Researcher: The target is a DUF3617 family protein from Hyphomicrobium: MHTAPQKFSRALTALAALTLAAGSAHAAAPSYVGTWASDLAQCKVPQERPEAPLVLQEKRFDQYETHCTFSSAEGAGDEWKVKANCQVEGDAQAYDFTLTVSGDTLTLTDDAGSQDLLRCR

The starting minibinder is: DMDELFEELEHEPGLPWQYLLRVERRMRRLIRERRSPPEVTARFDALLARYKRTGDLDGLRRLYEEVRGAA

Predicted complex (target, then binder):
């Protein structure tokens, strides 16, 4: 007797719940928001270590002892020009850069060059 | 340790922006702590700009050894 087999009604309800979760994609977060690393093995390294990943939010990023707040982030789609005020090991420092997103690759470009980072999952 | 930061700047898989920011801050702190003459700051600025243009780290590394060894 299989009075509780396969709860297929739960599966339909789960599909409805998944559609509500998909609504998060309508939040219009900038494409650069996420956690990024030069090597995917670094994605789980805690922020207390120098090899920690770059954590980008809409108006800030954090990596180890570098903490930046964006004073401007101008752009749309997949390219953003950012002006930031940073604390680097406790010292204030301005930092201007461009973020370019292509799929799972973020390119950070500044006056020293460009560097590609991989999206952490 | 500055030697470790220089190694990271030469390492292909690292995040050069984060290591360069730290190198800049630590070098300026060291120059200040040593009370180095003002021309040392000018040399640092020029060597930093050279690194940014060419990737040539040797000048920065050499200046670090000079300022560190002055103690």
């Amino acid at each position: 007797m299989h009075t509780a087999p396969q709860k297929f009604s739960r599966a339909l309800t789960a599909l409805a719940a998944l559609t509500l979760a998909a609504g998060s994609a309508h939040a219009a977060a900038p494409s650069y928001v996420g956690t990024w690393a030069s090597d995917l093995a670094q994605c789980k390294v805690p922020q207390e270590r120098p090899e920690a990943p770059l954590v980008l939010q809409e108006k800030r990023f954090d990596q180890y002892e570098t903490h930046c707040t964006f004073s401007s982030a101008e752009g749309a789609g997949d390219e953003w020009k950012v002006k930031a005020n940073c604390q680097v090991e406790g010292d204030a420092q301005a930092y201007d850069f461009t973020l370019t997103v292509s799929g799972d690759t973020l390119t950070l470009t500044d006056d020293a060059g460009s560097q590609d980072l991989l999206r952490c999952r | 340790d500055m030697d470790e930061l220089f190694e990271e700047l030469e390492h292909e898989p690292g995040l050069p922006w984060q290591y360069l920011l730290r190198v800049e801050r630590r070098m300026r702190r060291l120059i200040r702590e040593r009370r180095s003459p003002p021309e040392v700051t000018a040399r640092f600025d020029a060597l930093l700009a050279r690194y940014k243009r060419t990737g040539d780290l040797d000048g920065l590394r050499r200046l670090y050894e000079e300022v560190r060894g002055a103690a």

Modeller: All structures and binding effects here are computed, not measured.

Researcher: Is R22F in the binder tolerated without loss of affinity?

Modeller: No, predicted affinity falls sharply. In the starting design, our template, R22 on helix 2 rests against the target's loop residues Y64 and E89. Phenylalanine gives no reliable bound structure, so I can only infer that a rigid, uncharged ring is a poor neighbour for that glutamate.

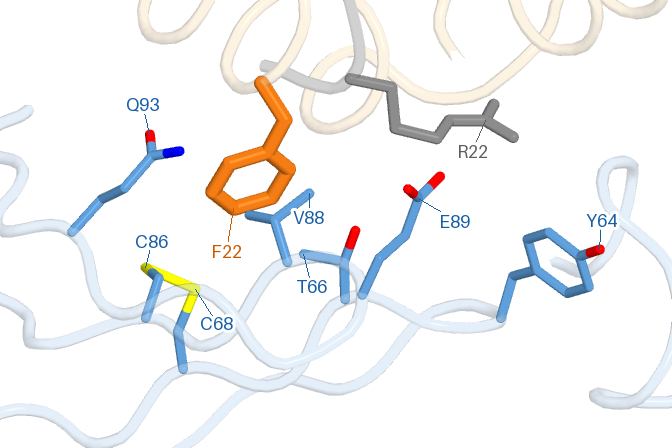
R22F near target Y64, V88 and E89, with the old side chain gray, the new one orange and target residues blue. Each close-up shows one of several predicted models, with close polar atoms joined by dashes; some don't hold up in repeat predictions, and the text doesn't count them.

Researcher: Does R22E improve binding to the target?

Modeller: No, it makes predicted binding worse. The mutant's placement is uncertain, but reversing the charge beside target E89 could turn attraction into repulsion.

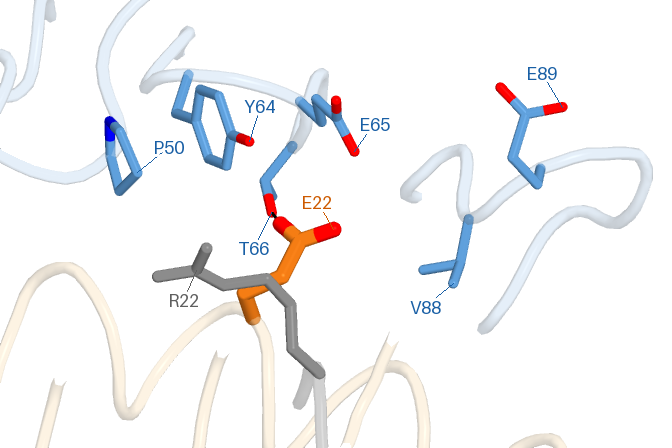
R22E with target Y64, E65 and E89.

Researcher: Any binding penalty from R26V?

Modeller: Yes, a predicted penalty. Binder R26, a helical turn beyond R22, forms a salt bridge with target E89. The new contacts are unresolved, though a short, neutral valine cannot supply that charge pairing.

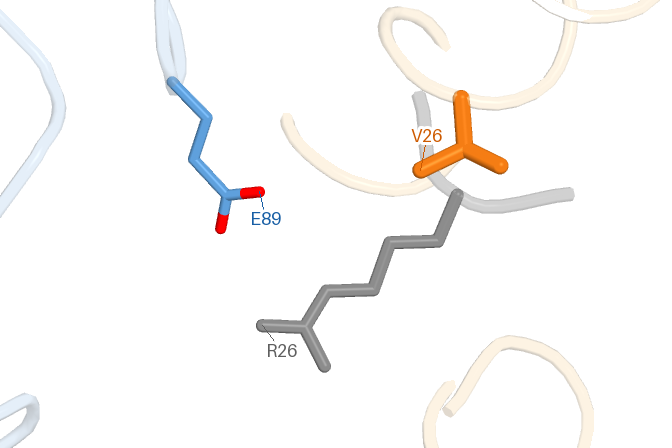
R26V with target E89.

Researcher: What's the likely effect of L15N+R22K?

Modeller: Likely a large loss in modelled binding, with no dependable pose. L15, in a binder loop, originally lies against target S38 and Q115, and asparagine makes that position polar. Lysine retains the charge at 22 but lacks arginine's flat guanidinium group, which may suit target Y64. Either substitution could be responsible.

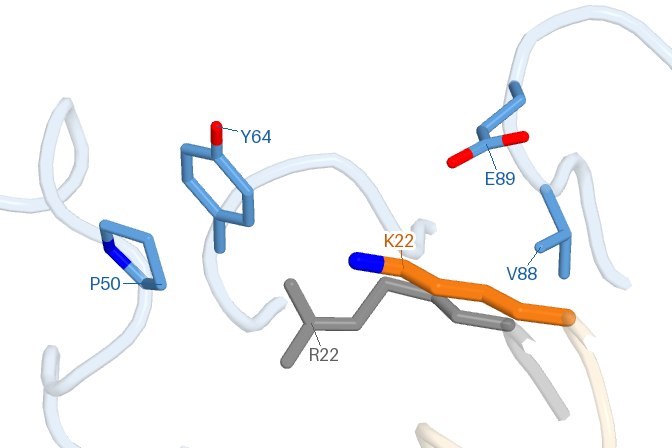
R22K with target P50, Y64, V88 and E89.

Researcher: Would you keep the L15F+W17I mutant or drop it?

Modeller: Drop it; predicted binding suffers. Binder W17, on helix 2, sits among the target's strand residues L54, F61, Q63, Y95 and L108. Isoleucine may underfill this largely hydrophobic patch, but the complex is uncertain and the added ring at 15 could also matter.

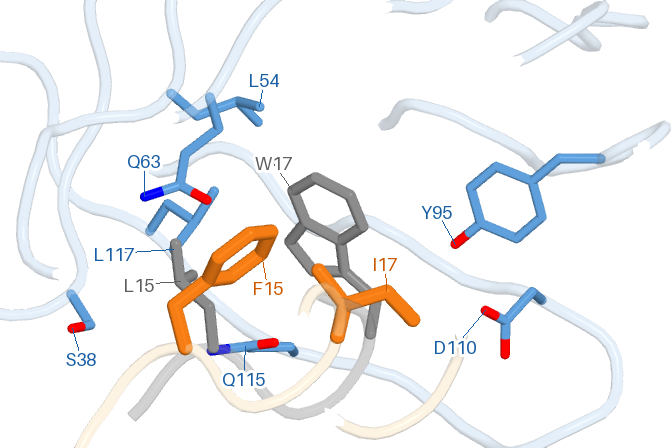
L15F+W17I with target S38, L54, Y95 and Q115.

Researcher: Is G14L+P16A tolerated?

Modeller: No, computed affinity drops. Both binder loop residues touch target Q115 in the template, G14 through a backbone hydrogen bond. Replacing flexible glycine and rigid proline together may reshape the loop, although there is no trustworthy structure to show it.

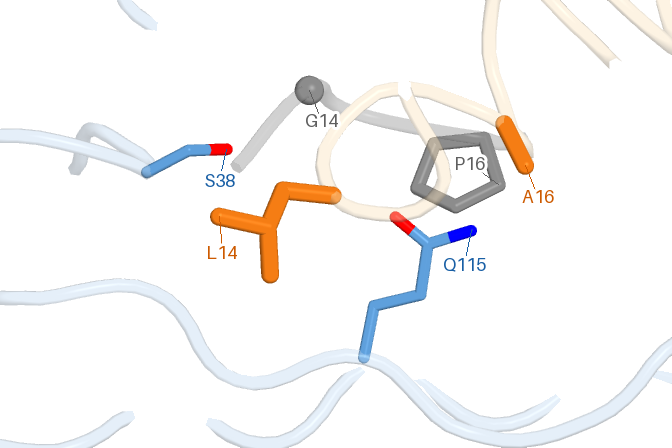
G14L+P16A with target S38 and Q115.

Researcher: Does L15N+W17F improve binding?

Modeller: No, binding is predicted to weaken. Phenylalanine offers the target's hydrophobic patch a smaller ring, while asparagine replaces the nonpolar side chain beside target S38 and Q115. The mutant has no settled position on the target, and this pair alone cannot separate the effects.

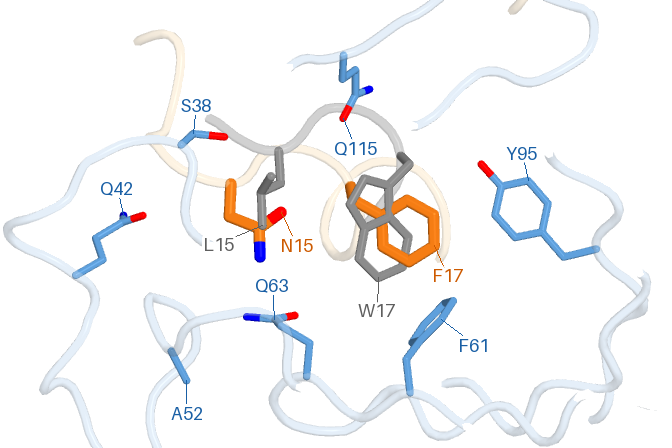
L15N+W17F with target S38, F61, Y95 and Q115.

Researcher: Any penalty from L15G+K52G?

Modeller: Yes, a penalty is expected. K52, on binder helix 3, contacts target D111 and A112 and forms a salt bridge with the aspartate. Glycines remove both that side chain and the loop's leucine, and may loosen the backbone too. How the mutant would sit is unclear.

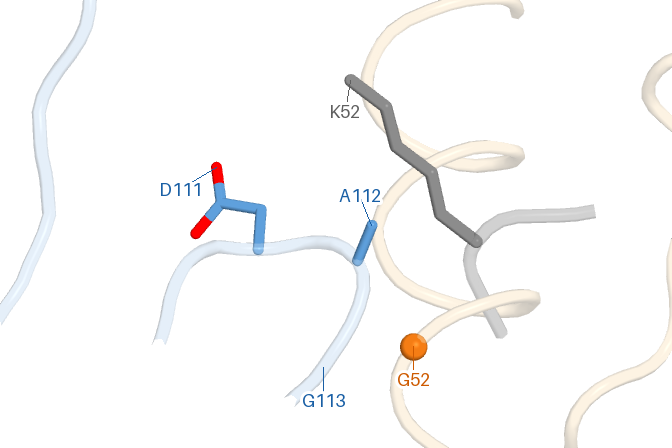
K52G with target D111, A112 and G113.

Researcher: What should we expect from L15Y+L21K?

Modeller: Likely a loss in computed binding. Binder L21, on helix 2, nestles against target V88, Q93 and Y95, where partly burying a lysine's charge could be costly. That is an inference, since position 15 also changes and the new contacts cannot be assigned.

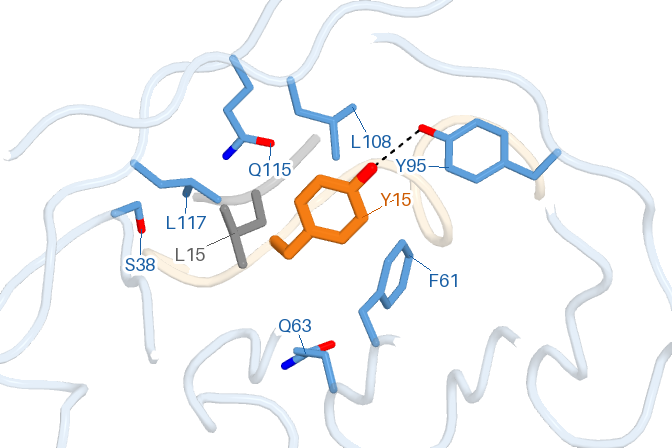
L15Y with target S38, Y95, L108 and Q115.

Researcher: Would you keep G14Q+L15N or drop it?

Modeller: Drop it; modelled binding suffers. The original binder residues meet target Q115, and L15 also meets S38. No reliable arrangement emerges, but losing glycine's backbone freedom or leucine's nonpolar surface might unsettle those contacts.

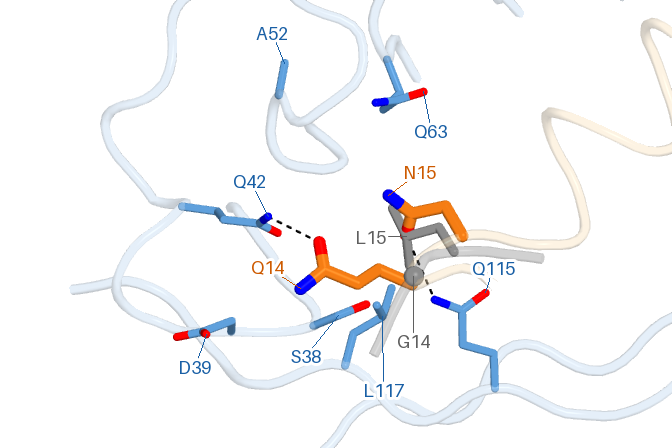
G14Q+L15N with target S38, D39 and Q115.

Researcher: Can the binder take R22M+R26N without losing affinity?

Modeller: No, the predicted loss is large. Both binder arginines that meet target E89 become neutral. The bound geometry is uncertain, but the result fits the single substitutions in suggesting that this target loop favors arginine nearby.

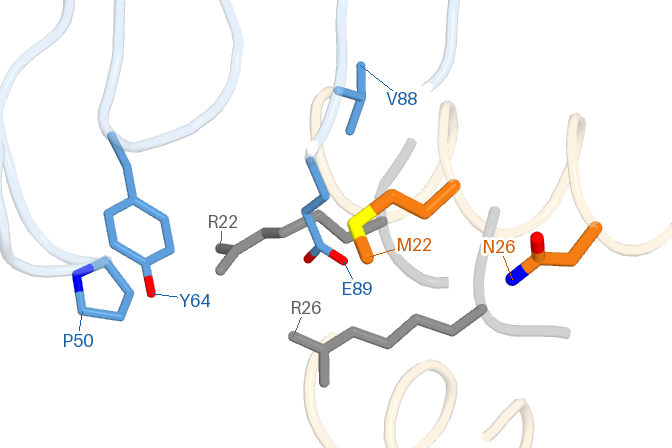
R22M+R26N with target Y64, V88 and E89.

Researcher: Does L15Y+P16T improve binding?

Modeller: Yes, predicted binding improves greatly, and this becomes the template. Binder position 15 leaves target S38 and Q115: the tyrosine hydrogen bonds to target D110 and lies along D110, A112, G113 and S114. Binder T16 only grazes Q115, where proline used to pack. Binder G14 loses its hydrogen bond to Q115, and L21 its packing against target Q93.

Removing proline may let the loop present tyrosine's ring and hydroxyl to this new surface. Neither substitution appears alone, however, and L15Y fares worse when paired with L21K, so the credit belongs to the pair.

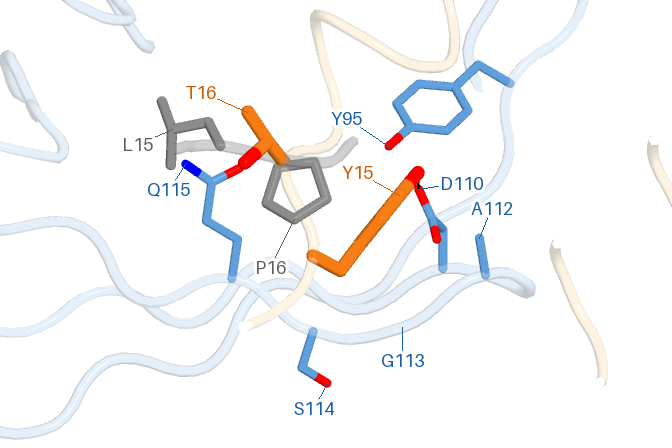
L15Y+P16T, with the old binder laid onto the new pose, near target D110, A112, G113, S114 and Q115.

Researcher: Any binding penalty from L20F on this template?

Modeller: Yes, a heavy predicted penalty. Binder L20, on helix 2, hardly reaches target A112, whereas phenylalanine packs against it. The contacts don't explain the loss, but they show that added contact need not help.

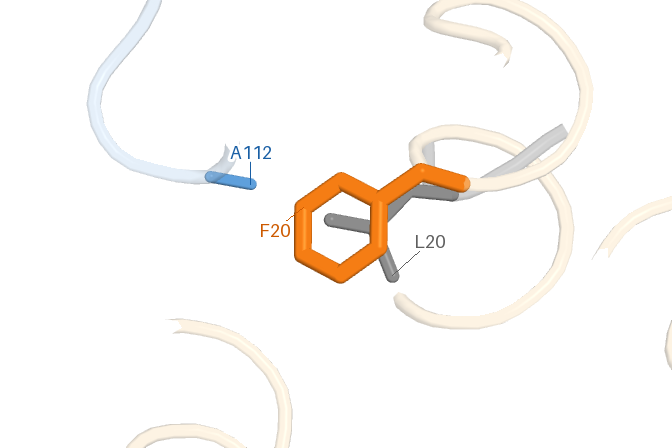
L20F with target A112.

Researcher: What's the likely effect of K52R?

Modeller: A large loss in predicted binding. Arginine still touches target A112 but gives up lysine's packing and salt bridge with D111. A new contact between binder W17 and target Q115 apparently doesn't compensate. Since the charge is unchanged, side-chain length and shape probably matter here.

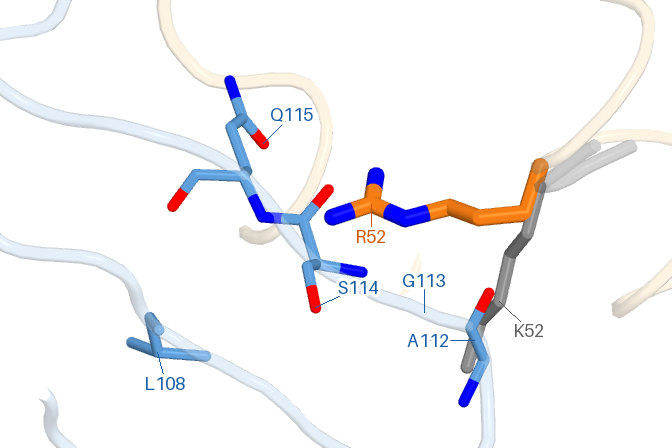
K52R, with the old binder laid onto the new pose, near target A112, G113 and Q115.

Researcher: Would you keep or drop R26M?

Modeller: Drop it; computed binding suffers badly. Methionine loses the salt bridge to target E89 and finds no lasting contact, while binder Y15 slips off target S114. Binder R22 picks up a salt bridge with E89, but that seems an inadequate replacement.

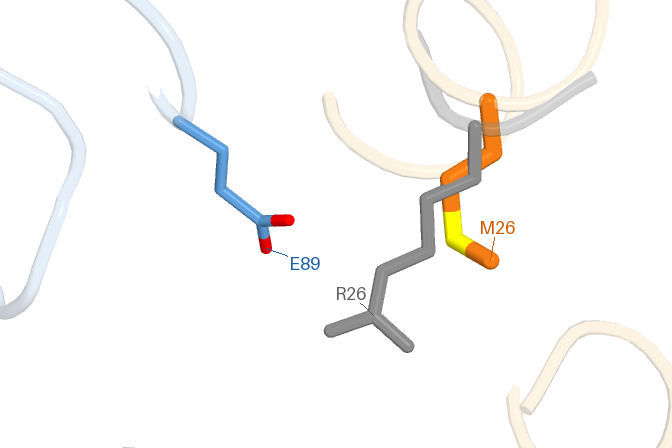
R26M with target E89.

Researcher: Is R25A tolerated without loss of affinity?

Modeller: Yes, and predicted affinity even improves, so it joins the template. R25, on binder helix 2, lies against target V88 and D91 and hydrogen bonds to Q93; alanine retains only V88. Binder L21 gains a backbone hydrogen bond to Q93, while binder E24 loses its hydrogen bond there and W17 loses contact with target T66. The small, helix-favoring alanine may let the helix settle more comfortably against the strands.

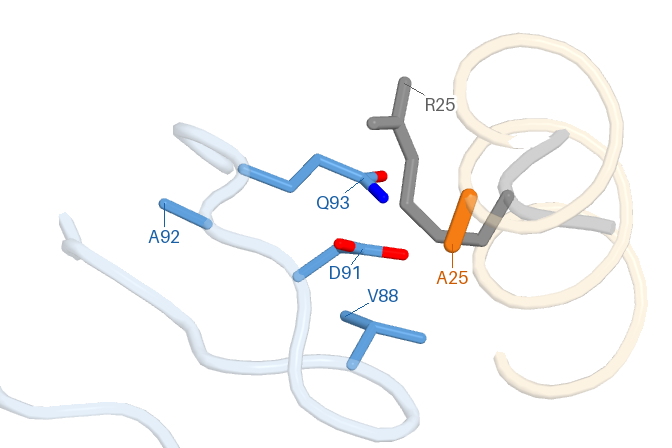
R25A with target V88, D91, A92 and Q93.

Researcher: Does W17F alone improve binding?

Modeller: No, it's predicted to be roughly neutral, and the template keeps tryptophan. Phenylalanine loses target Q63 but preserves packing with L54, F61, Y95 and L108 and the backbone hydrogen bond to Q115. A smaller aromatic ring seems sufficient. That casts suspicion on L15N in the earlier L15N+W17F mutant, although the template differs.

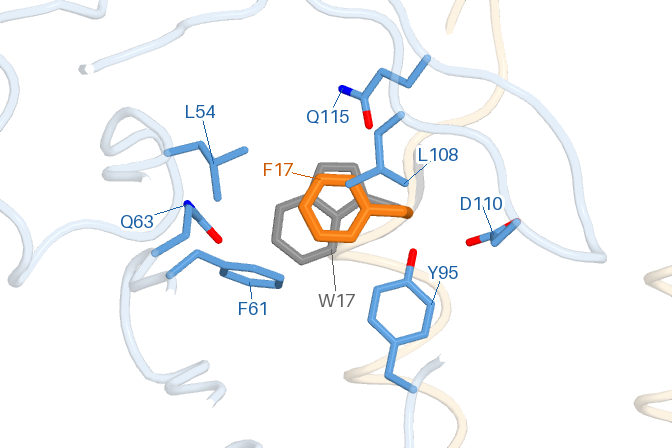
W17F with target L54, F61, Q63, Y95 and L108.

Researcher: Any penalty from W17L?

Modeller: Yes, a modelled penalty, so tryptophan stays. Leucine holds on to target Y95 and L108 but loses L54, F61, Q63 and the backbone hydrogen bond to Q115. Binder Y15 also loses target G113 and S114, though R22 gains target V88. Being hydrophobic seems insufficient here without an aromatic ring's breadth.

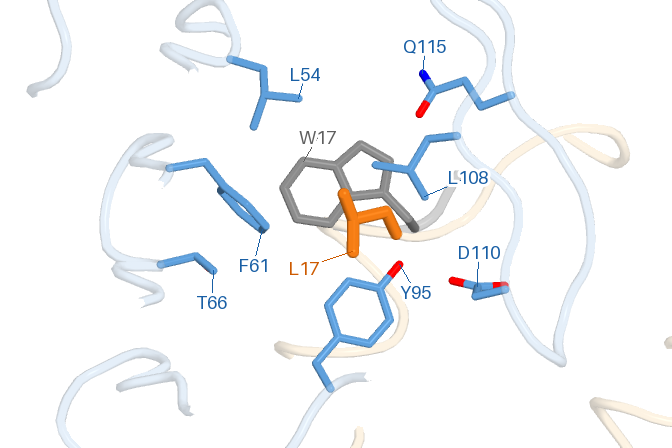
W17L with target L54, F61, Y95, L108 and Q115.

Researcher: Which design comes out best overall?

Modeller: L15Y+P16T+R25A, which has a confidently modelled interface and far better predicted binding than the start: DMDELFEELEHEPGYTWQYLLRVEARMRRLIRERRSPPEVTARFDALLARYKRTGDLDGLRRLYEEVRGAA

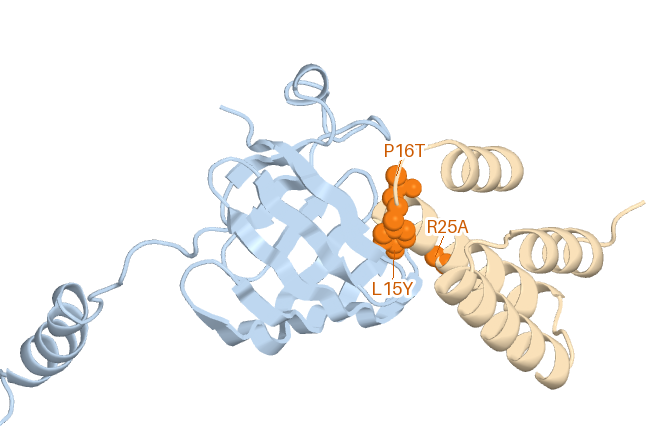
The whole final complex, with the target pale blue, the binder pale orange and the side chains of L15Y+P16T+R25A as orange spheres.

Researcher: What does this target want from a binder?

Modeller: The predictions favor an aromatic residue at binder position 17, tryptophan or phenylalanine, on the target's L54, F61, Y95 and L108 patch. Further along helix 2, they favor leucine at 21 against target V88 and Y95, and a small alanine at 25. In the binder loop, Y15 paired with T16 reaches target D110 and the stretch from A112 to S114.

Around that core, they favor positive side chains facing acidic ones: binder R22 and R26 at target E89, and specifically lysine at 52 for target D111. Binder R29 and R32 also form salt bridges with target D91 in the final model, though no mutant tests them.

They argue against replacing the arginines at 22 and 26, swapping K52 for arginine, putting phenylalanine at 20, or shrinking position 17 to an aliphatic side chain. Asparagine at 15, lysine at 21 and replacements for G14 also look unfavorable, but that evidence comes only from paired substitutions.